User: The target is a STAS/SEC14 domain-containing protein from Cytophagales, possibly just one domain of it.

Target sequence: MIQFQNEFVTAELTNDSTAILLTWKGFIPSASYRDALDKSLEIAKKHKIKNWVSDIRLMKVLGIKDQEWAGTEWVTKAVSSGCYRKQGVIMSEDVFGQASAKNILISVQNQQIEIQNFTKLEEAKKWLS

Starting minibinder sequence: QEELEKELEELEEIAEYIKDVIKLLFKLIKKQKKKSGKKTKRERRLEAQLKAYLRYYKRFVRKIKKVKKKIKKSQQ

In silico complex, binder last:
Amino acid sequence: MIQFQNEFVTAELTNDSTAILLTWKGFIPSASYRDALDKSLEIAKKHKIKNWVSDIRLMKVLGIKDQEWAGTEWVTKAVSSGCYRKQGVIMSEDVFGQASAKNILISVQNQQIEIQNFTKLEEAKKWLS
Amino acid sequence: QEELEKELEELEEIAEYIKDVIKLLFKLIKKQKKKSGKKTKRERRLEAQLKAYLRYYKRFVRKIKKVKKKIKKSQQ
């Protein structure tokens, strides 16, 4: 069930509403990136969701300041809320999109969050079951 | 007009992201050539990525020009 959508991101709940799926595409402006993550956290709080999937197959590079913000400020809020425990990532075909995601995930690896990479969405959904 | 100026700011921001990647790709290709006397699979991948990012940059420069034109027109 789609919660919000624009040209850069689609945020969906899985059919059983146990996970949030973020599908990103293209080059994403800083304001749009941060707004989408903050809105998604509010949705996760509303639905008591702890399981996240980021589909970044079509995502390009993120700004370095956004990578830092996501891996520090956003993740701290998300973990503190109790609504961020498992993060599946369907990796970007673009090496610089991959690097962006990896830099964020390095920042979070010490926060007792389960992180796993996949090549297919179906694998990530099965992992969260 | 406010929407156009926000759009311009976002396009310029993205163009800078693309430019930074292009600079990095030139550096990586140069480093790869120095280590190997023969063009490798990795070097070919880097060159393909550079070509793609140069195209992205060109597209965004074109978009920026169009939005700037619209802003000037709305100020008349």

Advisor: All the structures here are computed, and every change in binding is a prediction rather than a measurement.

User: The first step is Y17->T, in helix 1 of the binder. What does it do?

Advisor: Y17 rests against G63 in a target loop. With threonine there, the design is predicted to bind better and becomes the parent. T17 packs on the target's V61, although the binder's E13 loses its hydrogen bond to the backbone of target S30 and the binder's Q49 eases away from target V95. A short, branched side chain may fit against this loop more comfortably than a large ring.

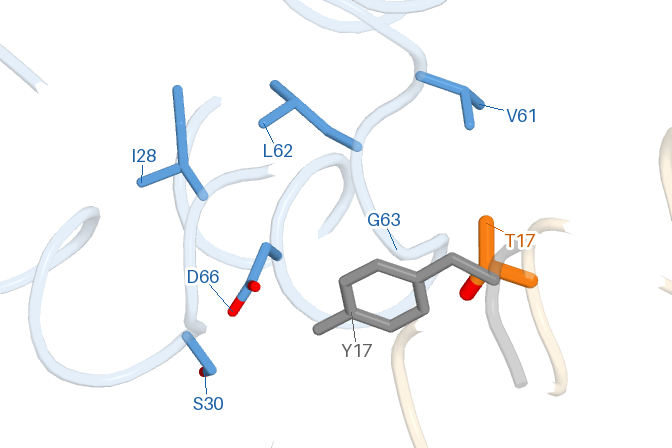
Y17->T beside target V61, L62 and G63, with the old side chain in gray, the new one in orange and target residues in blue. Throughout, dashed lines are the polar contacts of just the one model drawn; the description keeps to bonds found in a majority of the models.

User: What about Y53->N, in helix 2?

Advisor: In the parent, Y53 packs against the target's F27, V61, D94 and F96 and forms a hydrogen bond with D94. Predicted binding is much weaker after the mutation, and no reliable bound arrangement emerges. Asparagine can form hydrogen bonds, but it probably lacks the reach and the broad ring surface to join these target residues. The parent keeps Y53.

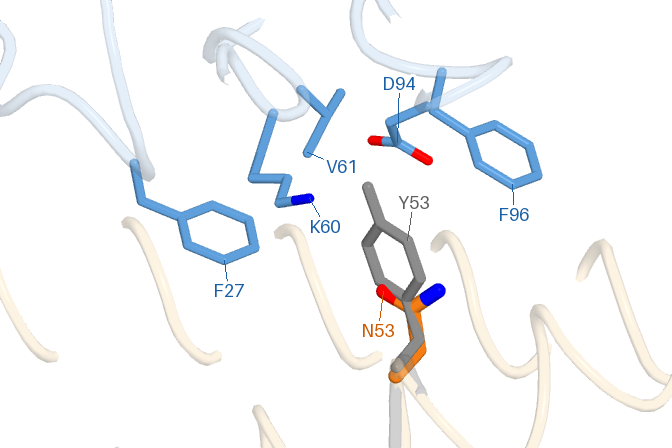
Y53->N, with the variant laid onto the parent's pose, near target F27, V61, D94 and F96.

User: And F60->M, further along that helix?

Advisor: The binder's F60 lies against the target's F27. Computed binding goes down, so phenylalanine stays. M60 makes no consistent contact with the target. Methionine is hydrophobic too, but its flexible chain seems a poor substitute for a rigid ring packed against another ring.

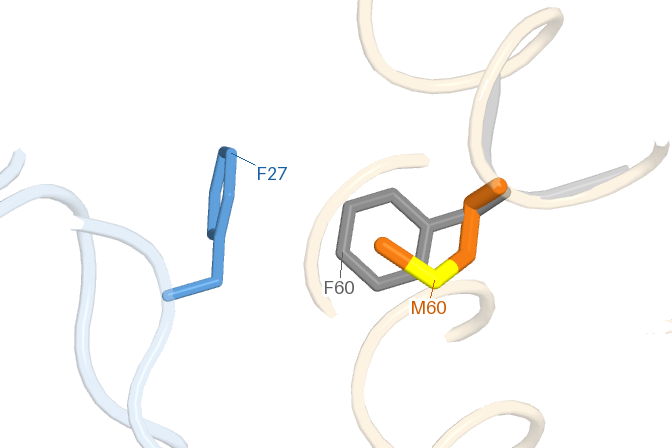
F60->M beside target F27.

User: Back in helix 1, how does I14->Y fare?

Advisor: I14 touches the target's F27 and P29, which belong to one loop. This variant is predicted to bind far worse and is dropped. Its position on the target becomes uncertain, so the reason is an inference: the space against the loop may suit a compact hydrophobic group and be too tight for tyrosine.

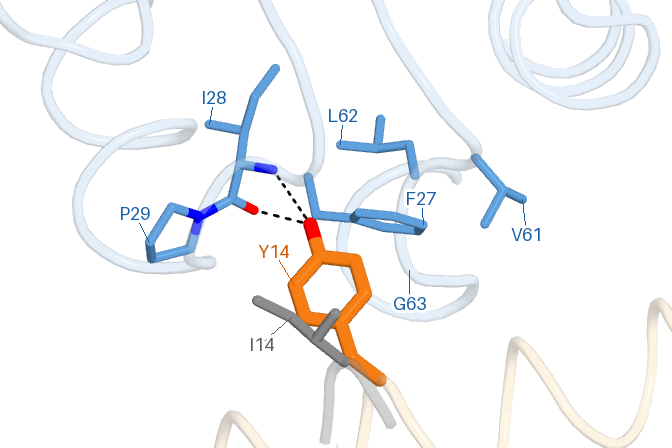
I14->Y with target F27, I28, P29 and the V61 to G63 stretch.

User: What happens with Y56->L?

Advisor: Y56, in helix 2, packs against the target's F27 and K60 and also hydrogen-bonds to K60. Leucine is predicted to weaken binding greatly, and the parent is unchanged. The variant has no dependable docked structure. Leucine removes both the aromatic ring and the hydroxyl, so either loss could be responsible, or both.

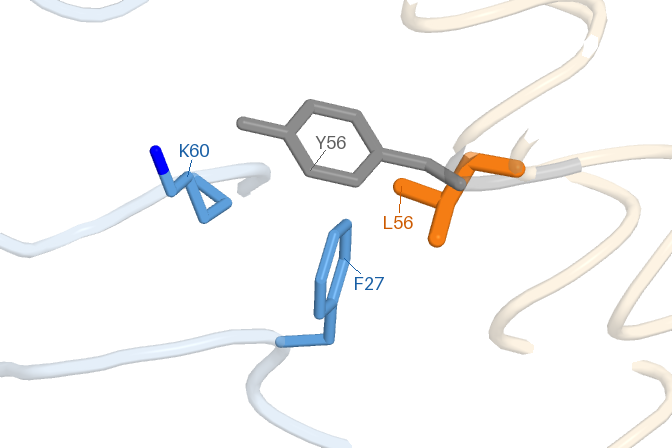
Y56->L next to target F27 and K60.

User: How does Y53->Q compare with the parent?

Advisor: This replaces the tyrosine that spans the target's F27, V61 and F96 and hydrogen-bonds to D94. Computed binding falls sharply, and again the binder cannot be placed with confidence. Glutamine reaches further than asparagine, yet neither amide stands in for tyrosine, which suggests that a polar tip alone is not enough. Y53 remains.

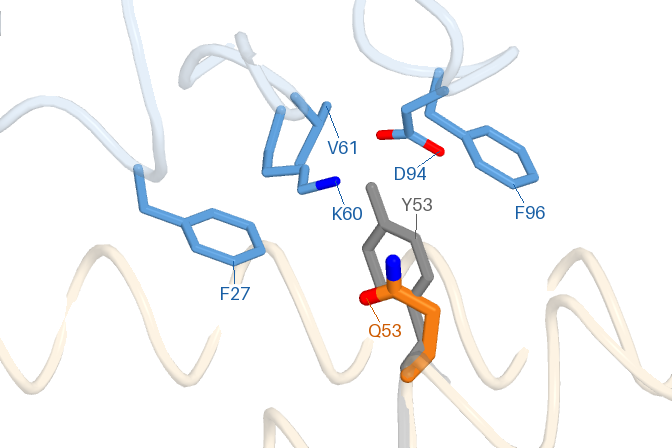
Y53->Q, with the variant overlaid on the parent's pose, among target F27, V61, D94 and F96.

User: And Y53->A?

Advisor: The same ring and its hydrogen bond to target D94 are removed, leaving only a methyl group. Predicted binding is far weaker, so this mutation is also set aside. A53 touches only the target's F96, and the binder shifts. Its V21 leaves target V61, its L25 leaves target F96, and its Y56 loses the hydrogen bond to target K60.

In the shifted arrangement, the binder's E9 forms a salt bridge with target K65, while its E10 and E13 touch target S30 and K65 respectively. These gains evidently do not compensate. All three replacements point to the large ring of Y53 as an anchor for the interface.

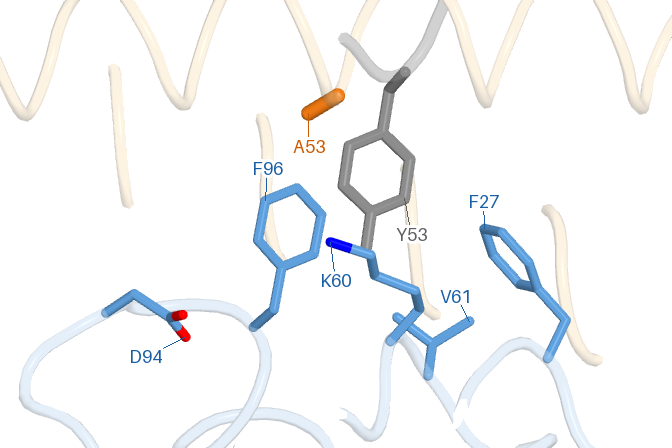
Y53->A surrounded by target F27, K60, V61, D94 and F96.

User: What does the step L25->F bring?

Advisor: L25, in helix 1, packs against the target's F96. The mutant is predicted to bind worse, and leucine is retained. F25 still touches F96. Elsewhere, the binder's E13 packs on target S30 and regains the hydrogen bond to its backbone, and the binder's R45 hydrogen-bonds to the backbone of target E93. These contacts do not explain the decline, though the bulkier ring may fit less well.

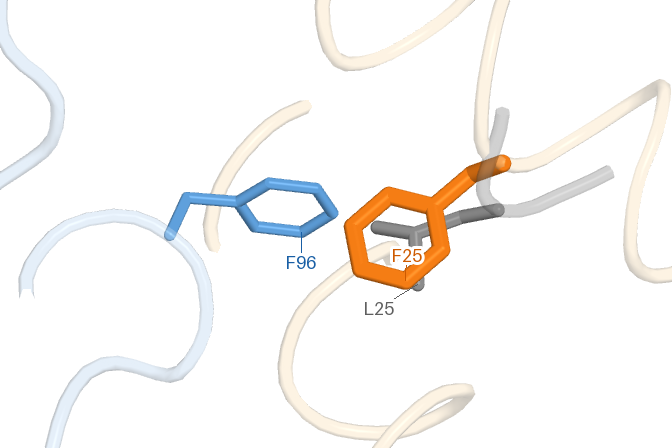
L25->F against target F96.

User: What about Q49->Y, in helix 2?

Advisor: In the parent, Q49 only grazes the target's V95 and F96. The mutation is predicted to strengthen binding, and the design carrying Y17->T/Q49->Y becomes the parent. Y49 packs against the target's D94, V95 and F96 and forms a hydrogen bond with the backbone of V95. The ring probably covers hydrophobic surface that glutamine left largely unused, while still offering a polar group to the backbone.

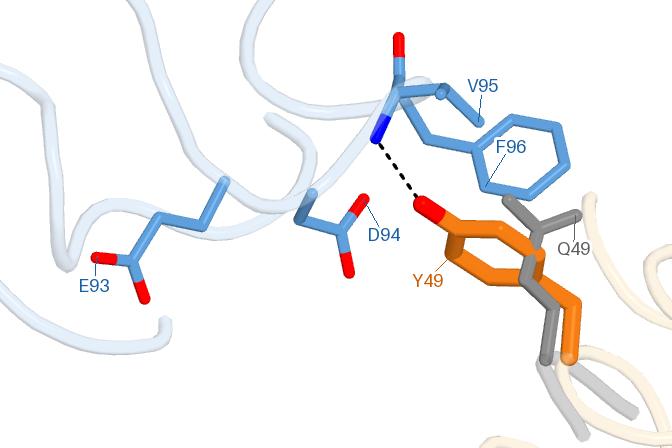
Q49->Y alongside target E93, D94, V95 and F96.

User: How does E13->N turn out?

Advisor: The binder's E13, in helix 1, now makes only faint contact with the target's S30. Computed binding drops steeply, with no trustworthy placement of the binder, and E13 stays. So light a contact does not account for the size of the effect. The lost negative charge may matter, and asparagine is also less favorable in a helix than glutamate.

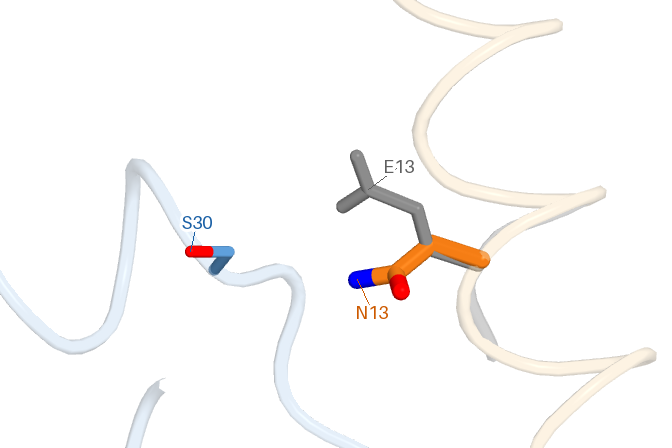
E13->N, with the variant superimposed on the parent's pose, near target S30.

User: What does A52->K do?

Advisor: A52, in helix 2, has no regular contact with the target. Predicted binding is about the same with lysine, so the parent keeps alanine. K52 does form a salt bridge with the target's D94. Such a pair may yield little overall, because both charges give up some contact with water and the long side chain loses freedom.

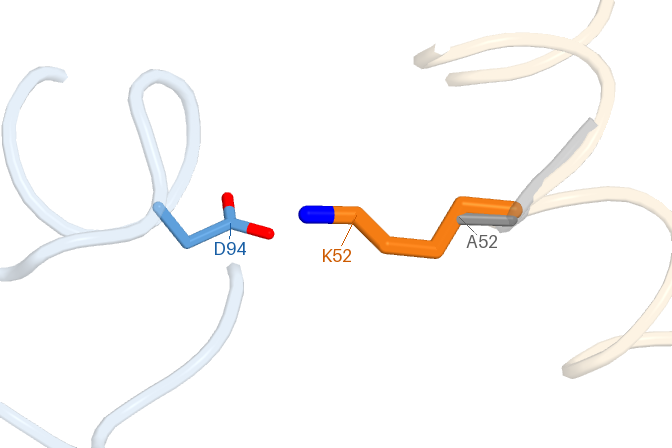
A52->K near target D94.

User: And Q32->E?

Advisor: Q32 sits in helix 1 and does not engage the target in any lasting way. Computed binding is essentially unchanged, and the mutation is not carried forward. E32 stays clear of the target too, which probably explains why the added charge makes little difference.

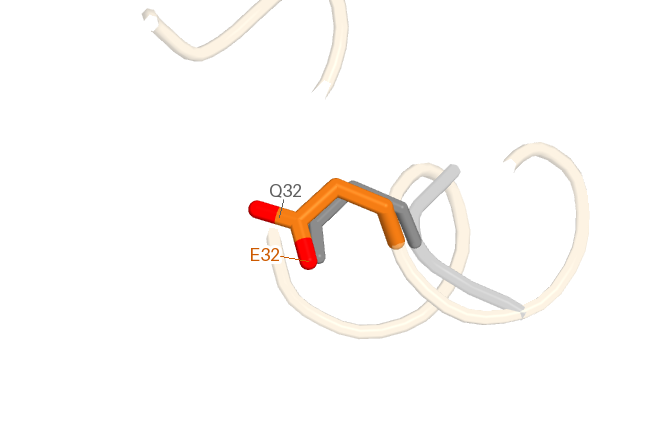
Q32->E, with no target residue close enough to be drawn.

User: What is the effect of I14->V?

Advisor: This is the binder's isoleucine that packs on the target's F27 and P29. The variant is predicted to bind about as well as the parent, which keeps I14. V14 touches the same target residues. Taken with the tyrosine result, this suggests that the site accepts a compact, branched hydrophobic side chain, even a slightly smaller one, but has little room for a large ring.

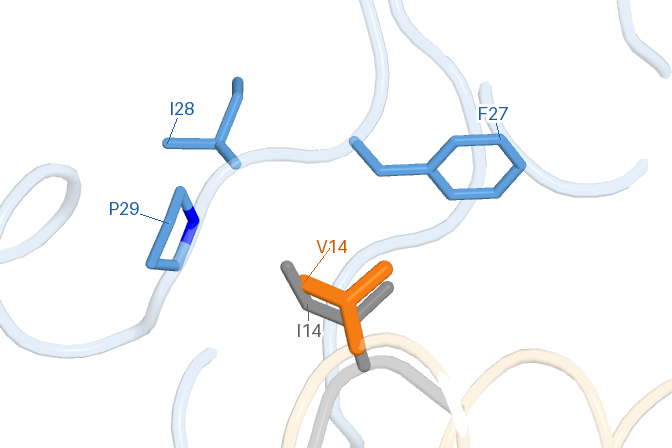
I14->V against target F27, I28 and P29.

User: What about E13->K?

Advisor: The parent's E13 just brushes the target's S30. Lysine is predicted to weaken binding severely and is not kept. The model gives no convincing bound structure. Lysine is comfortable in helices, so helix preference alone cannot explain both this result and the asparagine one. Both mutations remove a negative charge, making that a plausible common cause, although the parent's contacts do not confirm it.

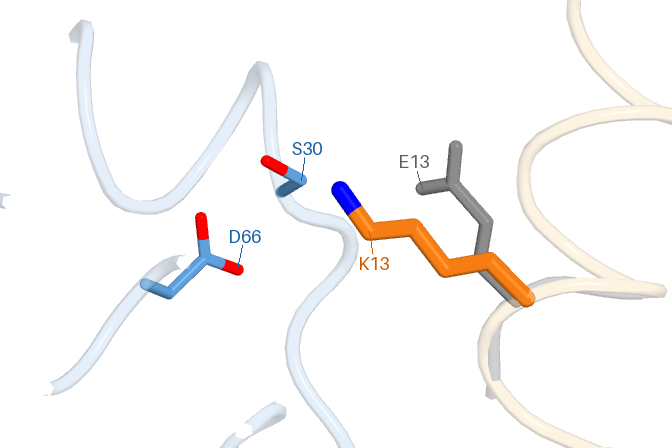
E13->K, with the variant laid onto the parent's pose, near target S30 and D66.

User: How does the step E10->L go?

Advisor: E10, early in helix 1, packs against the target's P29. With leucine, the design is predicted to bind much worse, so glutamate stays. L10 finds no stable contact with the target, the binder moves, and its Y56 loses the hydrogen bond to target K60. Leucine might seem a natural partner for proline, but glutamate's charge or shape may help hold the binder in register. The contacts leave the exact cause open.

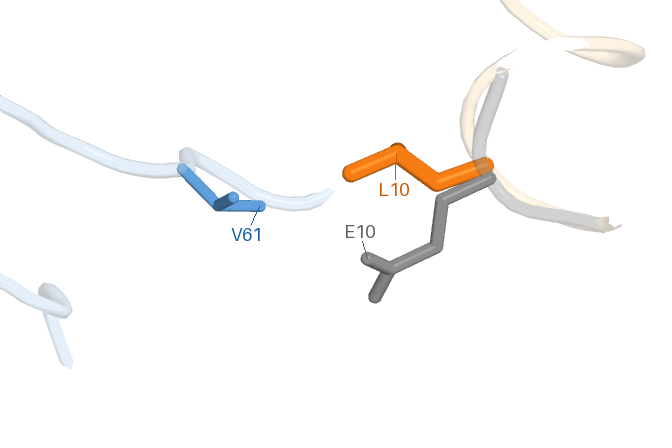
E10->L, with the parent laid onto the variant's pose and target V61 shown.

User: And I18->E?

Advisor: I18, in helix 1, packs on the target's F27. Predicted binding is far weaker, and the mutation is discarded. No well-defined complex is obtained. Glutamate would put a charge against an aromatic surface, where the cost of shedding water probably goes unpaid.

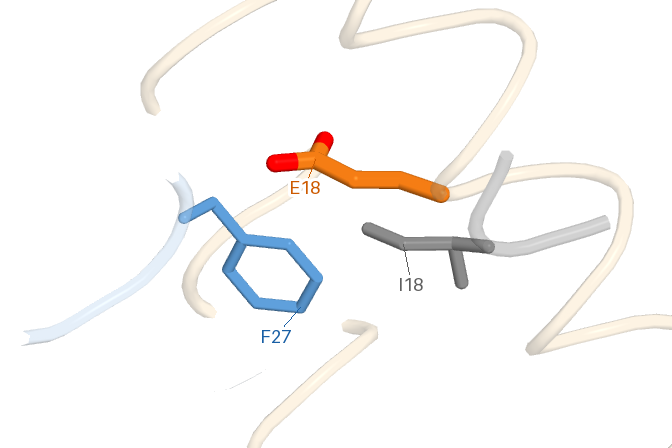
I18->E beside target F27.

User: Which design comes out best overall?

Advisor: The one carrying Y17->T/Q49->Y, which is predicted to bind better than the starting design and has a confidently modelled interface. In it, T17 touches both V61 and G63 of the target.

Final sequence: QEELEKELEELEEIAETIKDVIKLLFKLIKKQKKKSGKKTKRERRLEAYLKAYLRYYKRFVRKIKKVKKKIKKSQQ

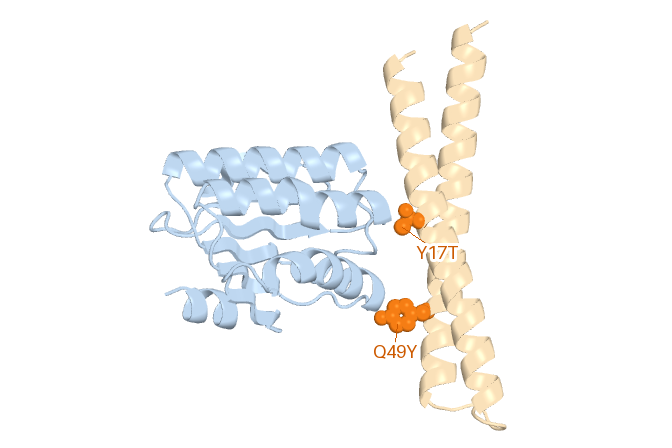
The whole final complex, with the target in pale blue, the binder in pale orange and the side chains changed by Y17->T/Q49->Y as orange spheres.

User: So what does this target want from a binder?

Advisor: The predictions favor close hydrophobic packing around the target's F27 and F96, supported by hydrogen bonds. On binder helix 2, that means aromatic side chains: Y49 over target V95 and F96, Y53 linking target F27 and F96 while bonding to D94, Y56 reaching target K60, and F60 against target F27.

On binder helix 1, they favor more compact residues: isoleucine or valine at 14 against target F27 and P29, threonine at 17 by target V61, isoleucine at 18 on target F27, and leucine at 25 on target F96. The binder's V21 also packs on target V61 and F96, but no replacement is tested there. Glutamate is preferred at binder positions 10 and 13, for reasons the contacts do not settle.

The predictions argue against removing the binder's rings at 53, 56 or 60, putting large rings at 14 or 25, or placing a charge at 18. Added charges at binder positions 32 and 52 leave computed binding about the same, even when a salt bridge forms.